# Fitting a nanobody to an AP2/ERF domain-containing protein

An arginine stands between two glutamates on a helix of our target, an AP2/ERF domain-containing protein from Bacteroidota. Beside this charged row lies a more hydrophobic patch, where the helix meets a strand.

Target sequence: MEKKGRPATKPPTLKEGFYLEVRSKGSSTGVKIRRDTKAEMEFAVRQYEKSKTVTYLGEVKAGRWVDGKNAGKKT

Starting nanobody: QVQLQESGGGLVQAGGSLRLSCAGSGRTDSIGSMAWFRQAPGKEREFVSSIYPNIGFIVYRDSVKGRFTIARDNAANAVYLQMNSLKPEDTAVYYCAARDRGSDDYYWGQGTQVTVSS

This is the structural model for those sequences.
Amino acid sequence: MEKKGRPATKPPTLKEGFYLEVRSKGSSTGVKIRRDTKAEMEFAVRQYEKSKTVTYLGEVKAGRWVDGKNAGKKT
Amino acid sequence: QVQLQESGGGLVQAGGSLRLSCAGSGRTDSIGSMAWFRQAPGKEREFVSSIYPNIGFIVYRDSVKGRFTIARDNAANAVYLQMNSLKPEDTAVYYCAARDRGSDDYYWGQGTQVTVSS
């Protein structure tokens, strides 16, 4: 029987990148938007803030938030 | 309706430091981002750094990362640019700029001269 050993012993982490939360006016829930680079994230901020409430969640690196609202937390 | 005033420029030796300040006045509550640009003689104006102060998002031009720091002055509607390890190629007129949330158009300050001698 070829049962695989246990997969990774840790829960999956968020993909590395830059994260923004985008909410419609009056909504208590939003969607998480990811971008590969700061330049792409800056463009996303400019476009979404035209009509949405945006919150910069931070950059994820090595399973941790390195800046932004979530800075210092584990993903 | 936003007015921007830069200060802190001057002459400095290579390896030295300067801090530029940009104070905003007028109706500043609509500002979505503030930025620094620079222009050397005979060259196009180029981006240096920006900050989205309400969300804490910061961008740097690659050639200044690790040497320059943009930050918000908590006591005022102002930003500053701490410039360390200055090089002769940093010589330029530095402009403060601001943009309302969602706008593509910048308001510009008057500029402040930074001269880095070798």

Numbering is sequential along each chain, not by an antibody scheme. All structures and outcomes here are inferred from computational predictions, not measured.

The arginine is target Arg46, flanked by Glu42 and Glu49. At the start, the binder's CDR3 loop meets target Arg46 and Glu49, while CDR2 hydrogen-bonds to target Glu42 and covers the patch. Below, residues belong to the binder unless marked as the target's.

## CDR1 and CDR2 against the helix and strand

With serine 50 changed to proline, the binder is predicted to bind far worse than the starting design. Ser50 hydrogen-bonds to target Glu42, and proline both lacks the hydroxyl and constrains the backbone. Either could matter, but no reliable complex emerges to inspect. Serine stays.

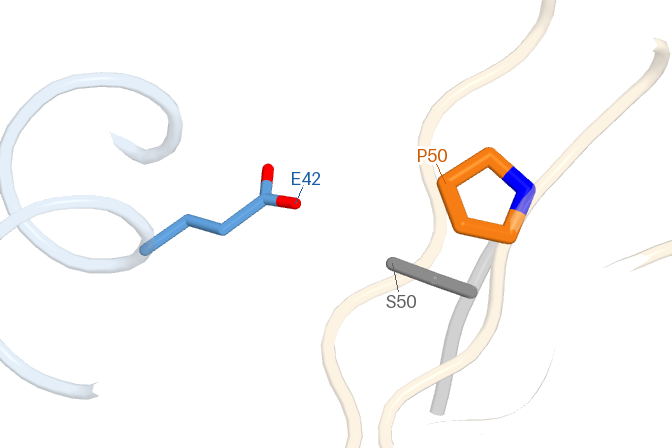
Serine 50 to proline beside target Glu42, with the old side chain gray, the new one orange and the target blue. Each close-up shows one of several predicted models, with close polar atoms joined by dashes; the discussion ignores those that don't recur across predictions.

The next design changes serine 33 to glutamate and glycine 56 to phenylalanine, and is expected to bind more strongly. Ser33 has no stable partner, whereas Glu33 forms a salt bridge with target Arg46, despite lying near the negative target Glu42. Gly56 only grazes target Tyr56, while the new ring rests on the target's Gly68 and Lys69 loop. Tyr52 and Tyr106 also gain hydrogen bonds to target Arg46. We cannot divide the credit, and both changes carry forward.

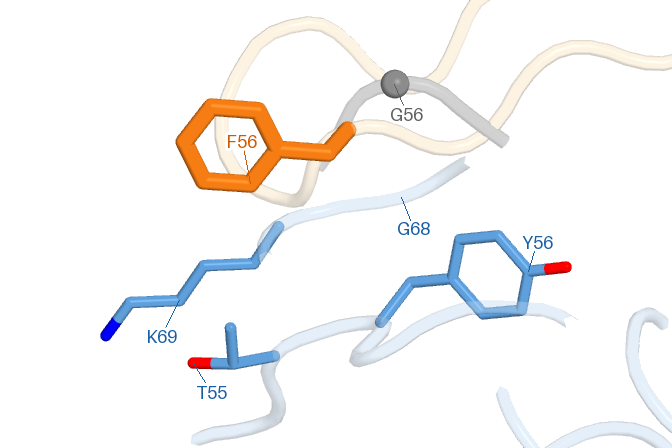
Glycine 56 to phenylalanine, with target Thr55, Tyr56, Gly68 and Lys69.

For tyrosine 52 to isoleucine with phenylalanine 56 to isoleucine, the prediction is strongly unfavorable. Tyr52 hydrogen-bonds to target Glu42 and Arg46 and lies against target Val45, while Phe56 reaches the target loop. Isoleucine offers neither a hydroxyl nor a flat ring, which may explain why the binder cannot be placed with confidence. Both aromatics stay.

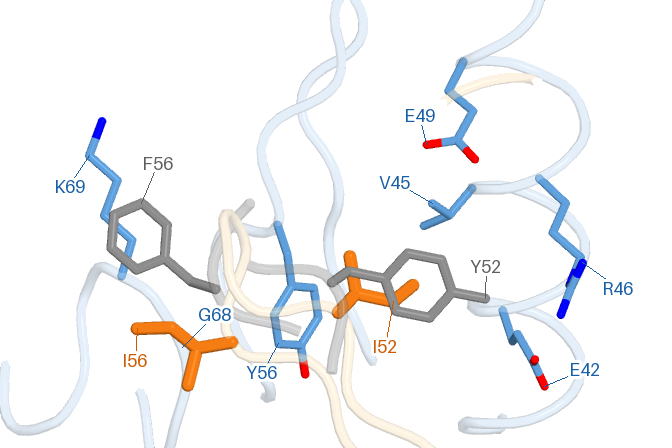
Tyrosine 52 and phenylalanine 56 to isoleucine, with target Glu42, Val45, Arg46, Gly68 and Lys69.

Against the best design so far, isoleucine 55 to glutamate with aspartate 104 to asparagine greatly diminishes predicted binding. Ile55 nestles against target Val45, Val54 and Thr55, and its backbone pairs with that of target Tyr56. Asp104 only brushes target Arg46 and Lys50. Burying a charge at 55 is a plausible cost, but the changes come together and leave the docking uncertain. Neither is kept.

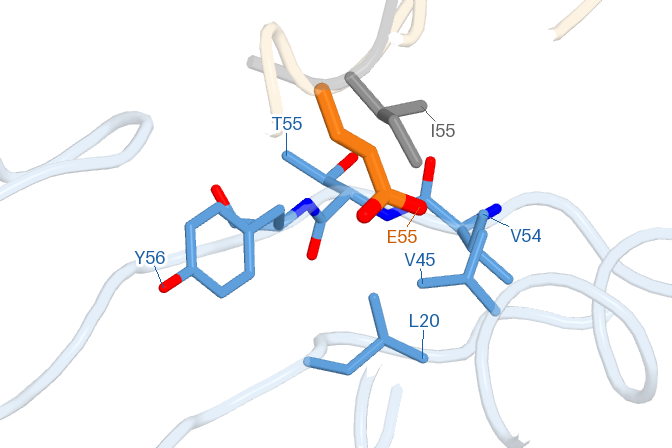
Isoleucine 55 to glutamate, overlaid on the earlier pose, with target Val45, Val54, Thr55 and Tyr56.

After isoleucine 55 to leucine and arginine 99 to glutamine, the modelled affinity is much lower. Leucine remains hydrophobic but branches differently against the target strand. Arg99 lies along target Arg46, despite their like charges, and makes a salt bridge to target Glu49 that neutral glutamine cannot. With no trustworthy structure, either change could be responsible, and both are dropped.

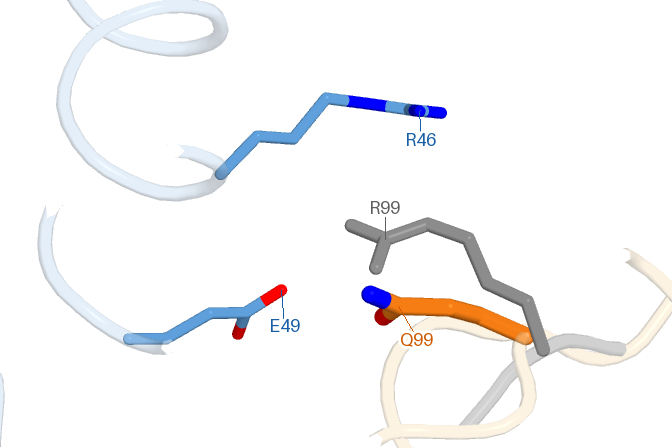
Arginine 99 to glutamine, overlaid on the earlier pose, with target Arg46 and Glu49.

## Along the target helix

With arginine 101 changed to glutamine, the binder is predicted to bind worse. Both side chains lean on target Glu49, though glutamine gives up the complementary charge. Elsewhere, Tyr52 loses its packing against target Glu42 and its hydrogen bond to target Arg46. A new salt bridge from Asp104 to target Lys50 apparently does not compensate, so arginine stays.

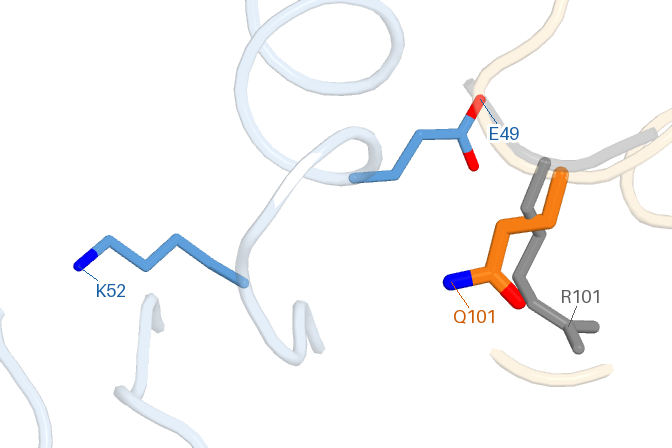
Arginine 101 to glutamine, with target Glu49 and Lys52.

Changing valine 59 to tyrosine gives a design expected to bind much more weakly. Val59 sits just within reach of target Lys38 and Glu42. A large ring may not fit there, although the variant has no dependable pose to confirm this. Valine is retained.

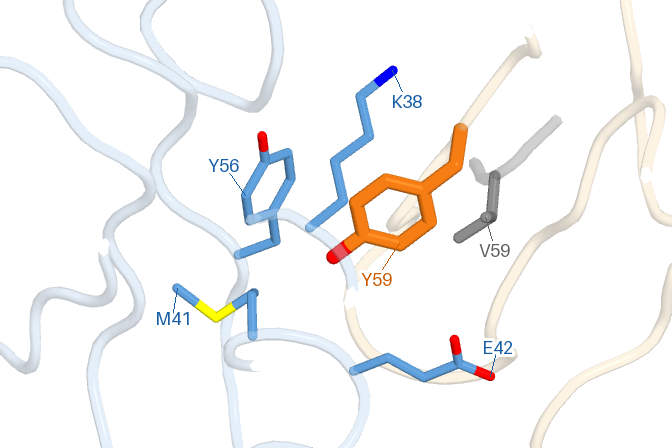
Valine 59 to tyrosine, with target Lys38, Met41, Glu42 and Tyr56.

For phenylalanine 57 to asparagine, the computed effect is strongly unfavorable. The ring spans target Lys38, Met41, Glu42, Val45 and Tyr56. A small polar amide probably covers this largely nonpolar surface poorly, and no convincing complex results. The change is discarded.

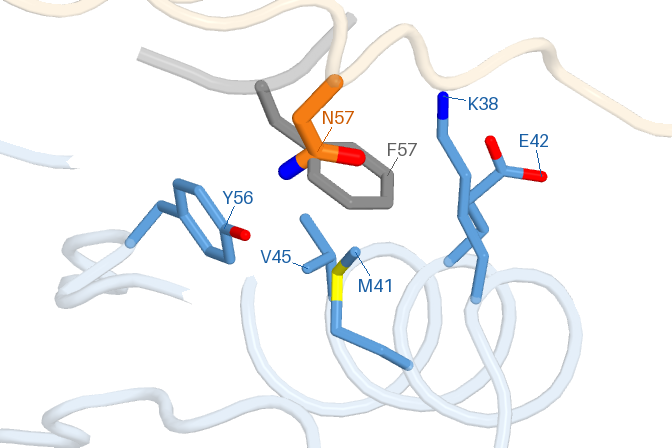
Phenylalanine 57 to asparagine, with target Lys38, Met41, Glu42, Val45 and Tyr56.

Compared with the best design so far, aspartate 100 to tyrosine improves predicted binding. Neither residue touches the target consistently, so the contacts do not explain the gain. Tyr100 carries forward.

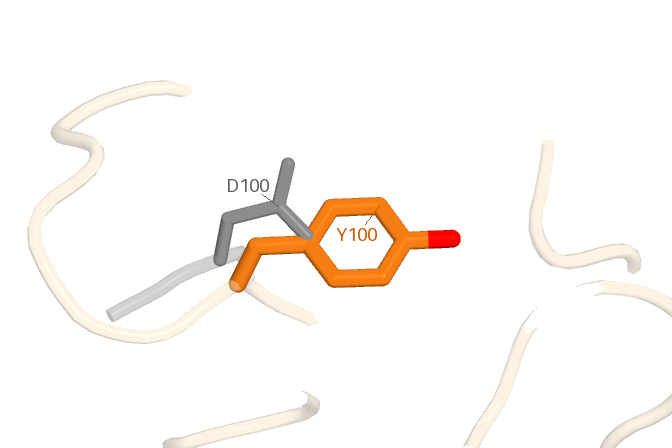
Aspartate 100 to tyrosine, with no target residue close enough to draw.

After serine 50 to arginine, the computed affinity is much lower. Ser50 by now only skims target Glu42. Arginine forms a salt bridge there, but also brings its positive charge near target Arg46, and Gly102 loses its backbone hydrogen bond to target Glu49. A salt bridge can apparently cost more than it earns. Serine stays.

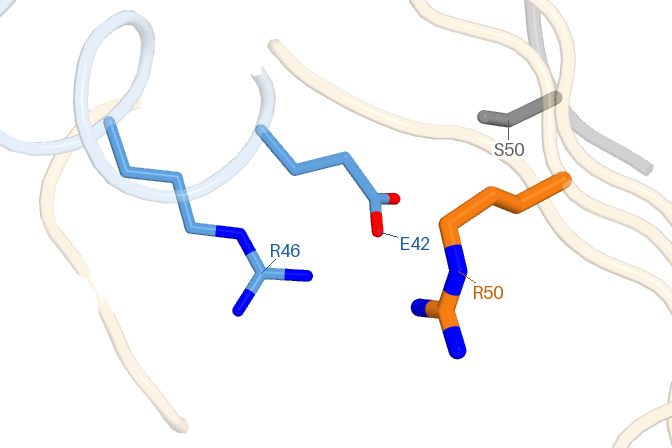
Serine 50 to arginine, with target Glu42 and Arg46.

With phenylalanine 57 changed to leucine, the binder is predicted to bind better. Of the ring's partners, leucine keeps only target Met41 and Tyr56. Val59 settles against target Glu42, while Tyr52 and Ile55 lose some packing. The contacts do not clearly explain the gain, though a smaller hydrophobic group may fit more comfortably. Leu57 joins the best design so far.

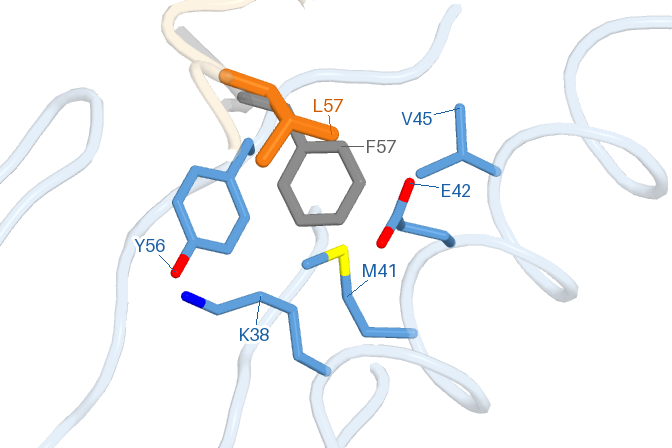
Phenylalanine 57 to leucine, with target Lys38, Met41, Glu42, Val45 and Tyr56.

Changing tyrosine 106 to phenylalanine gives a design expected to bind about as strongly. Removing the hydroxyl removes a hydrogen bond to target Arg46, and phenylalanine finds no lasting contact. That bond therefore seems dispensable, but without a gain tyrosine stays.

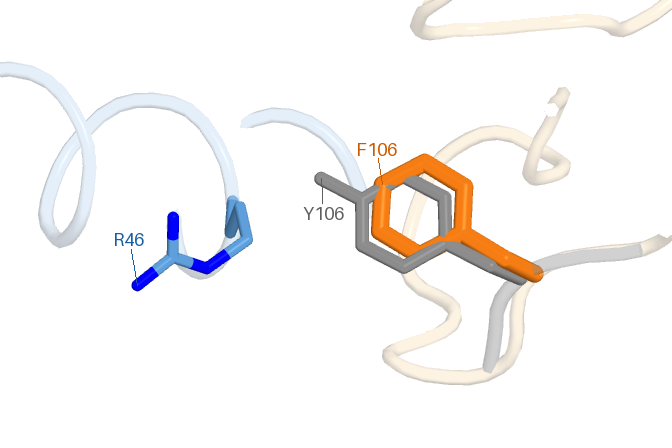
Tyrosine 106 to phenylalanine, with target Arg46.

For tyrosine 52 to valine with arginine 101 to lysine, the prediction is strongly unfavorable. Valine loses both the hydrogen bond to target Glu42 and the packing against target Val45. Lysine keeps the charge but scarcely reaches target Glu49, where arginine rests. Either shortened side chain could contribute, and neither is kept.

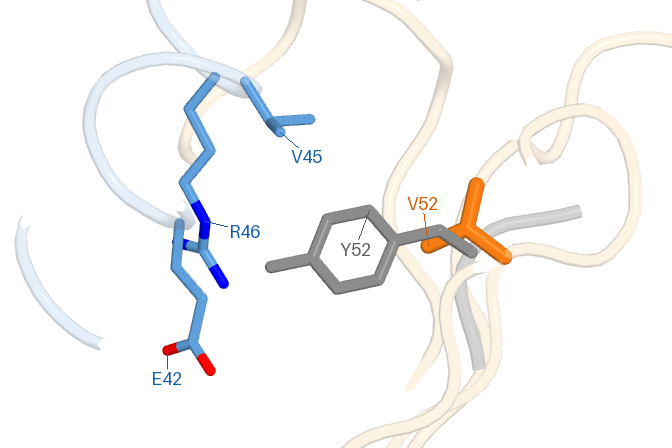
Tyrosine 52 to valine, with target Glu42, Val45 and Arg46.

## The CDR2 tip and the CDR3 backbone

Against the best design so far, phenylalanine 56 to leucine sharply reduces modelled binding. The ring covers target Thr55, Gly68 and Lys69, while leucine holds only the lysine. Although Ile55 regains contact with target Val45, this surface seems to suit a broad, flat side chain. Phenylalanine stays.

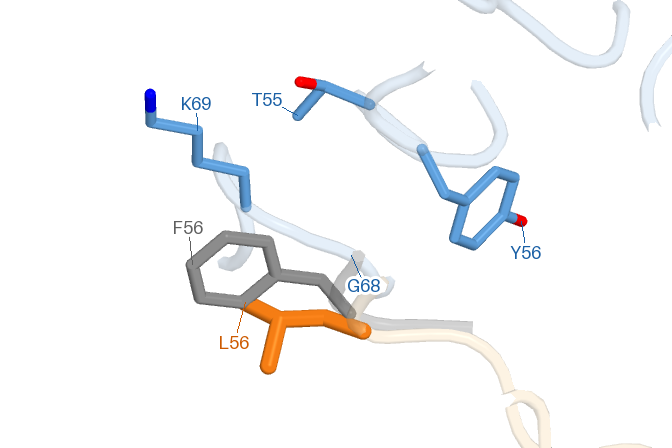
Phenylalanine 56 to leucine, with target Thr55, Tyr56, Gly68 and Lys69.

After glycine 102 to alanine, the predicted affinity is much lower. The backbone hydrogen bond to target Glu49 disappears, the binder shifts, and Val59 loses its packing against target Glu42. Glycine may allow a close approach or a backbone turn that even a methyl group prevents, and it is retained.

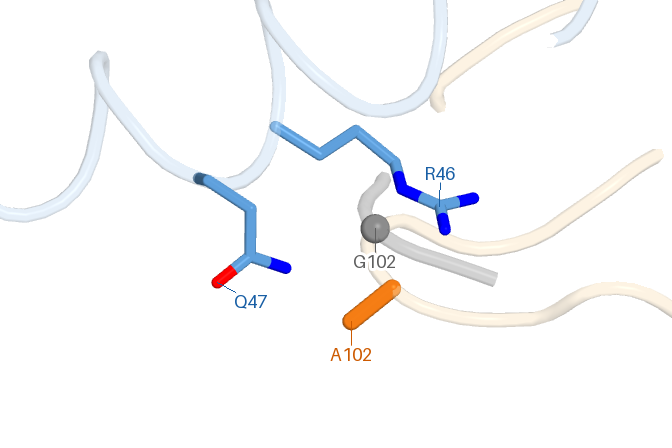
Glycine 102 to alanine, with the old binder overlaid on the new pose, beside target Arg46 and Gln47.

With leucine 57 changed to glycine, the binder is predicted to bind far worse. No side chain remains to cover target Met41 and Tyr56, and the loop may also become more flexible. The binder's placement is uncertain, and the change is dropped.

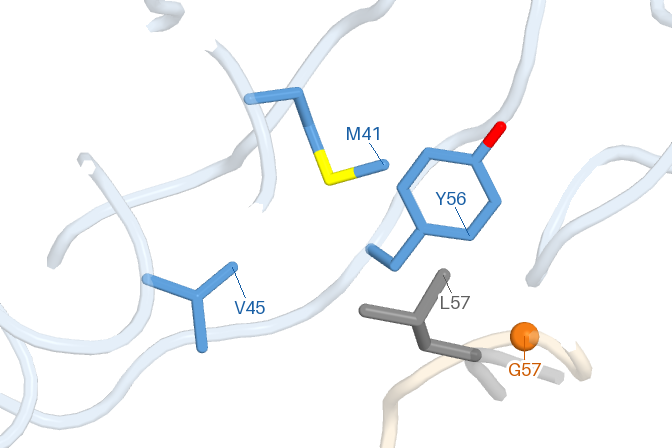
Leucine 57 to glycine, overlaid on the earlier pose, with target Met41, Val45 and Tyr56.

Changing leucine 57 to isoleucine gives a design expected to bind much more weakly. Isoleucine still meets target Met41 and Tyr56, and some neighbors gain contacts. However, Ile55 loses its backbone pairing with target Tyr56, and Phe56 slips off target Thr55 and Gly68. Branching next to the backbone plausibly disturbs the loop, so leucine stays.

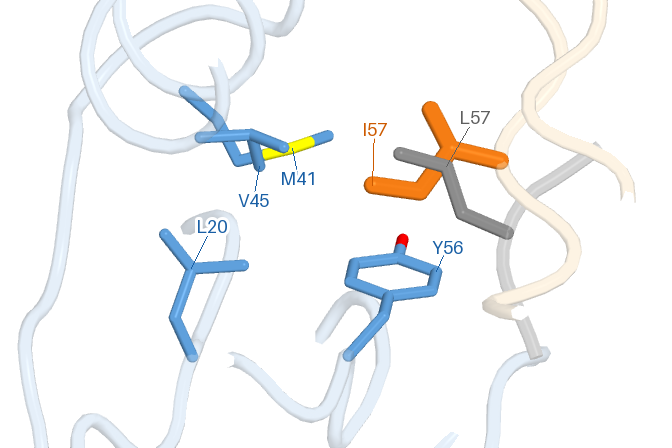
Leucine 57 to isoleucine, with target Leu20, Met41, Val45 and Tyr56.

For phenylalanine 56 to tyrosine with leucine 57 to tyrosine, the computed effect is strongly unfavorable. Both positions keep their partners, and Tyr57 adds packing and a hydrogen bond to target Glu42. Meanwhile, target Arg46 trades its salt bridge with Glu33 for one with Asp104, and Val59 loses its packing against target Glu42. These mixed shifts do not clearly explain the loss. Neither change is kept.

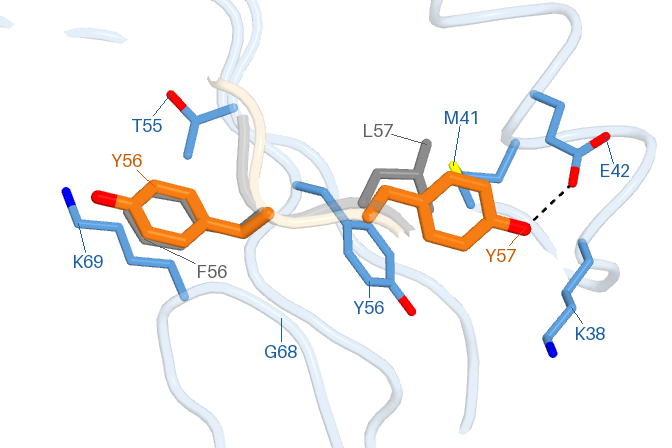
Phenylalanine 56 and leucine 57 to tyrosine, with target Met41, Glu42, Thr55, Tyr56, Gly68 and Lys69.

## The whole interface

The best design overall combines serine 33 to glutamate, glycine 56 to phenylalanine, phenylalanine 57 to leucine and aspartate 100 to tyrosine. Its interface is modelled with confidence, and it is predicted to bind far better than the start.

Final sequence: QVQLQESGGGLVQAGGSLRLSCAGSGRTDSIGEMAWFRQAPGKEREFVSSIYPNIFLIVYRDSVKGRFTIARDNAANAVYLQMNSLKPEDTAVYYCAARYRGSDDYYWGQGTQVTVSS

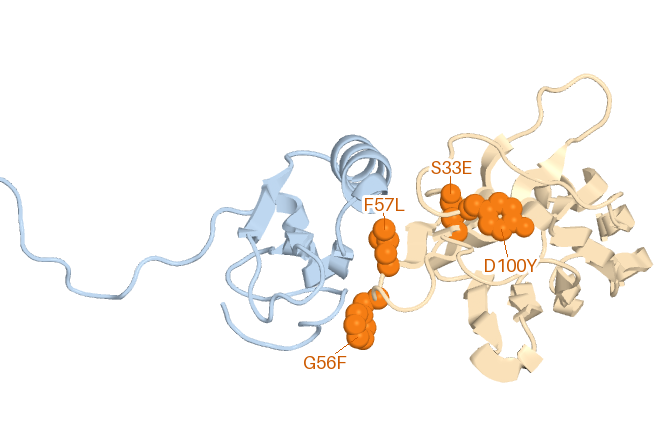
The final complex, with the target pale blue, the binder pale orange and the changed side chains as orange spheres.

The predictions favor a precisely shaped hydrophobic CDR2 tip: Ile55 paired with the target strand, Phe56 across the target loop, and Leu57 against target Met41 and Tyr56. Along the charged helix, they favor Tyr52 hydrogen-bonding to target Glu42, an acidic Glu33 facing target Arg46, and Arg99, Arg101 and the Gly102 backbone around target Glu49. The evidence for positions 33, 52, 55 and 99 comes only from paired changes. Tyrosine is preferred to aspartate at 100 without a steady contact, and the hydroxyl at 106 appears optional.

The predictions argue against proline or arginine at 50, leucine at 56, tyrosine at 59, glutamine at 101 and even alanine at 102. At 57, they disfavor a small polar group, a missing side chain or branching next to the backbone.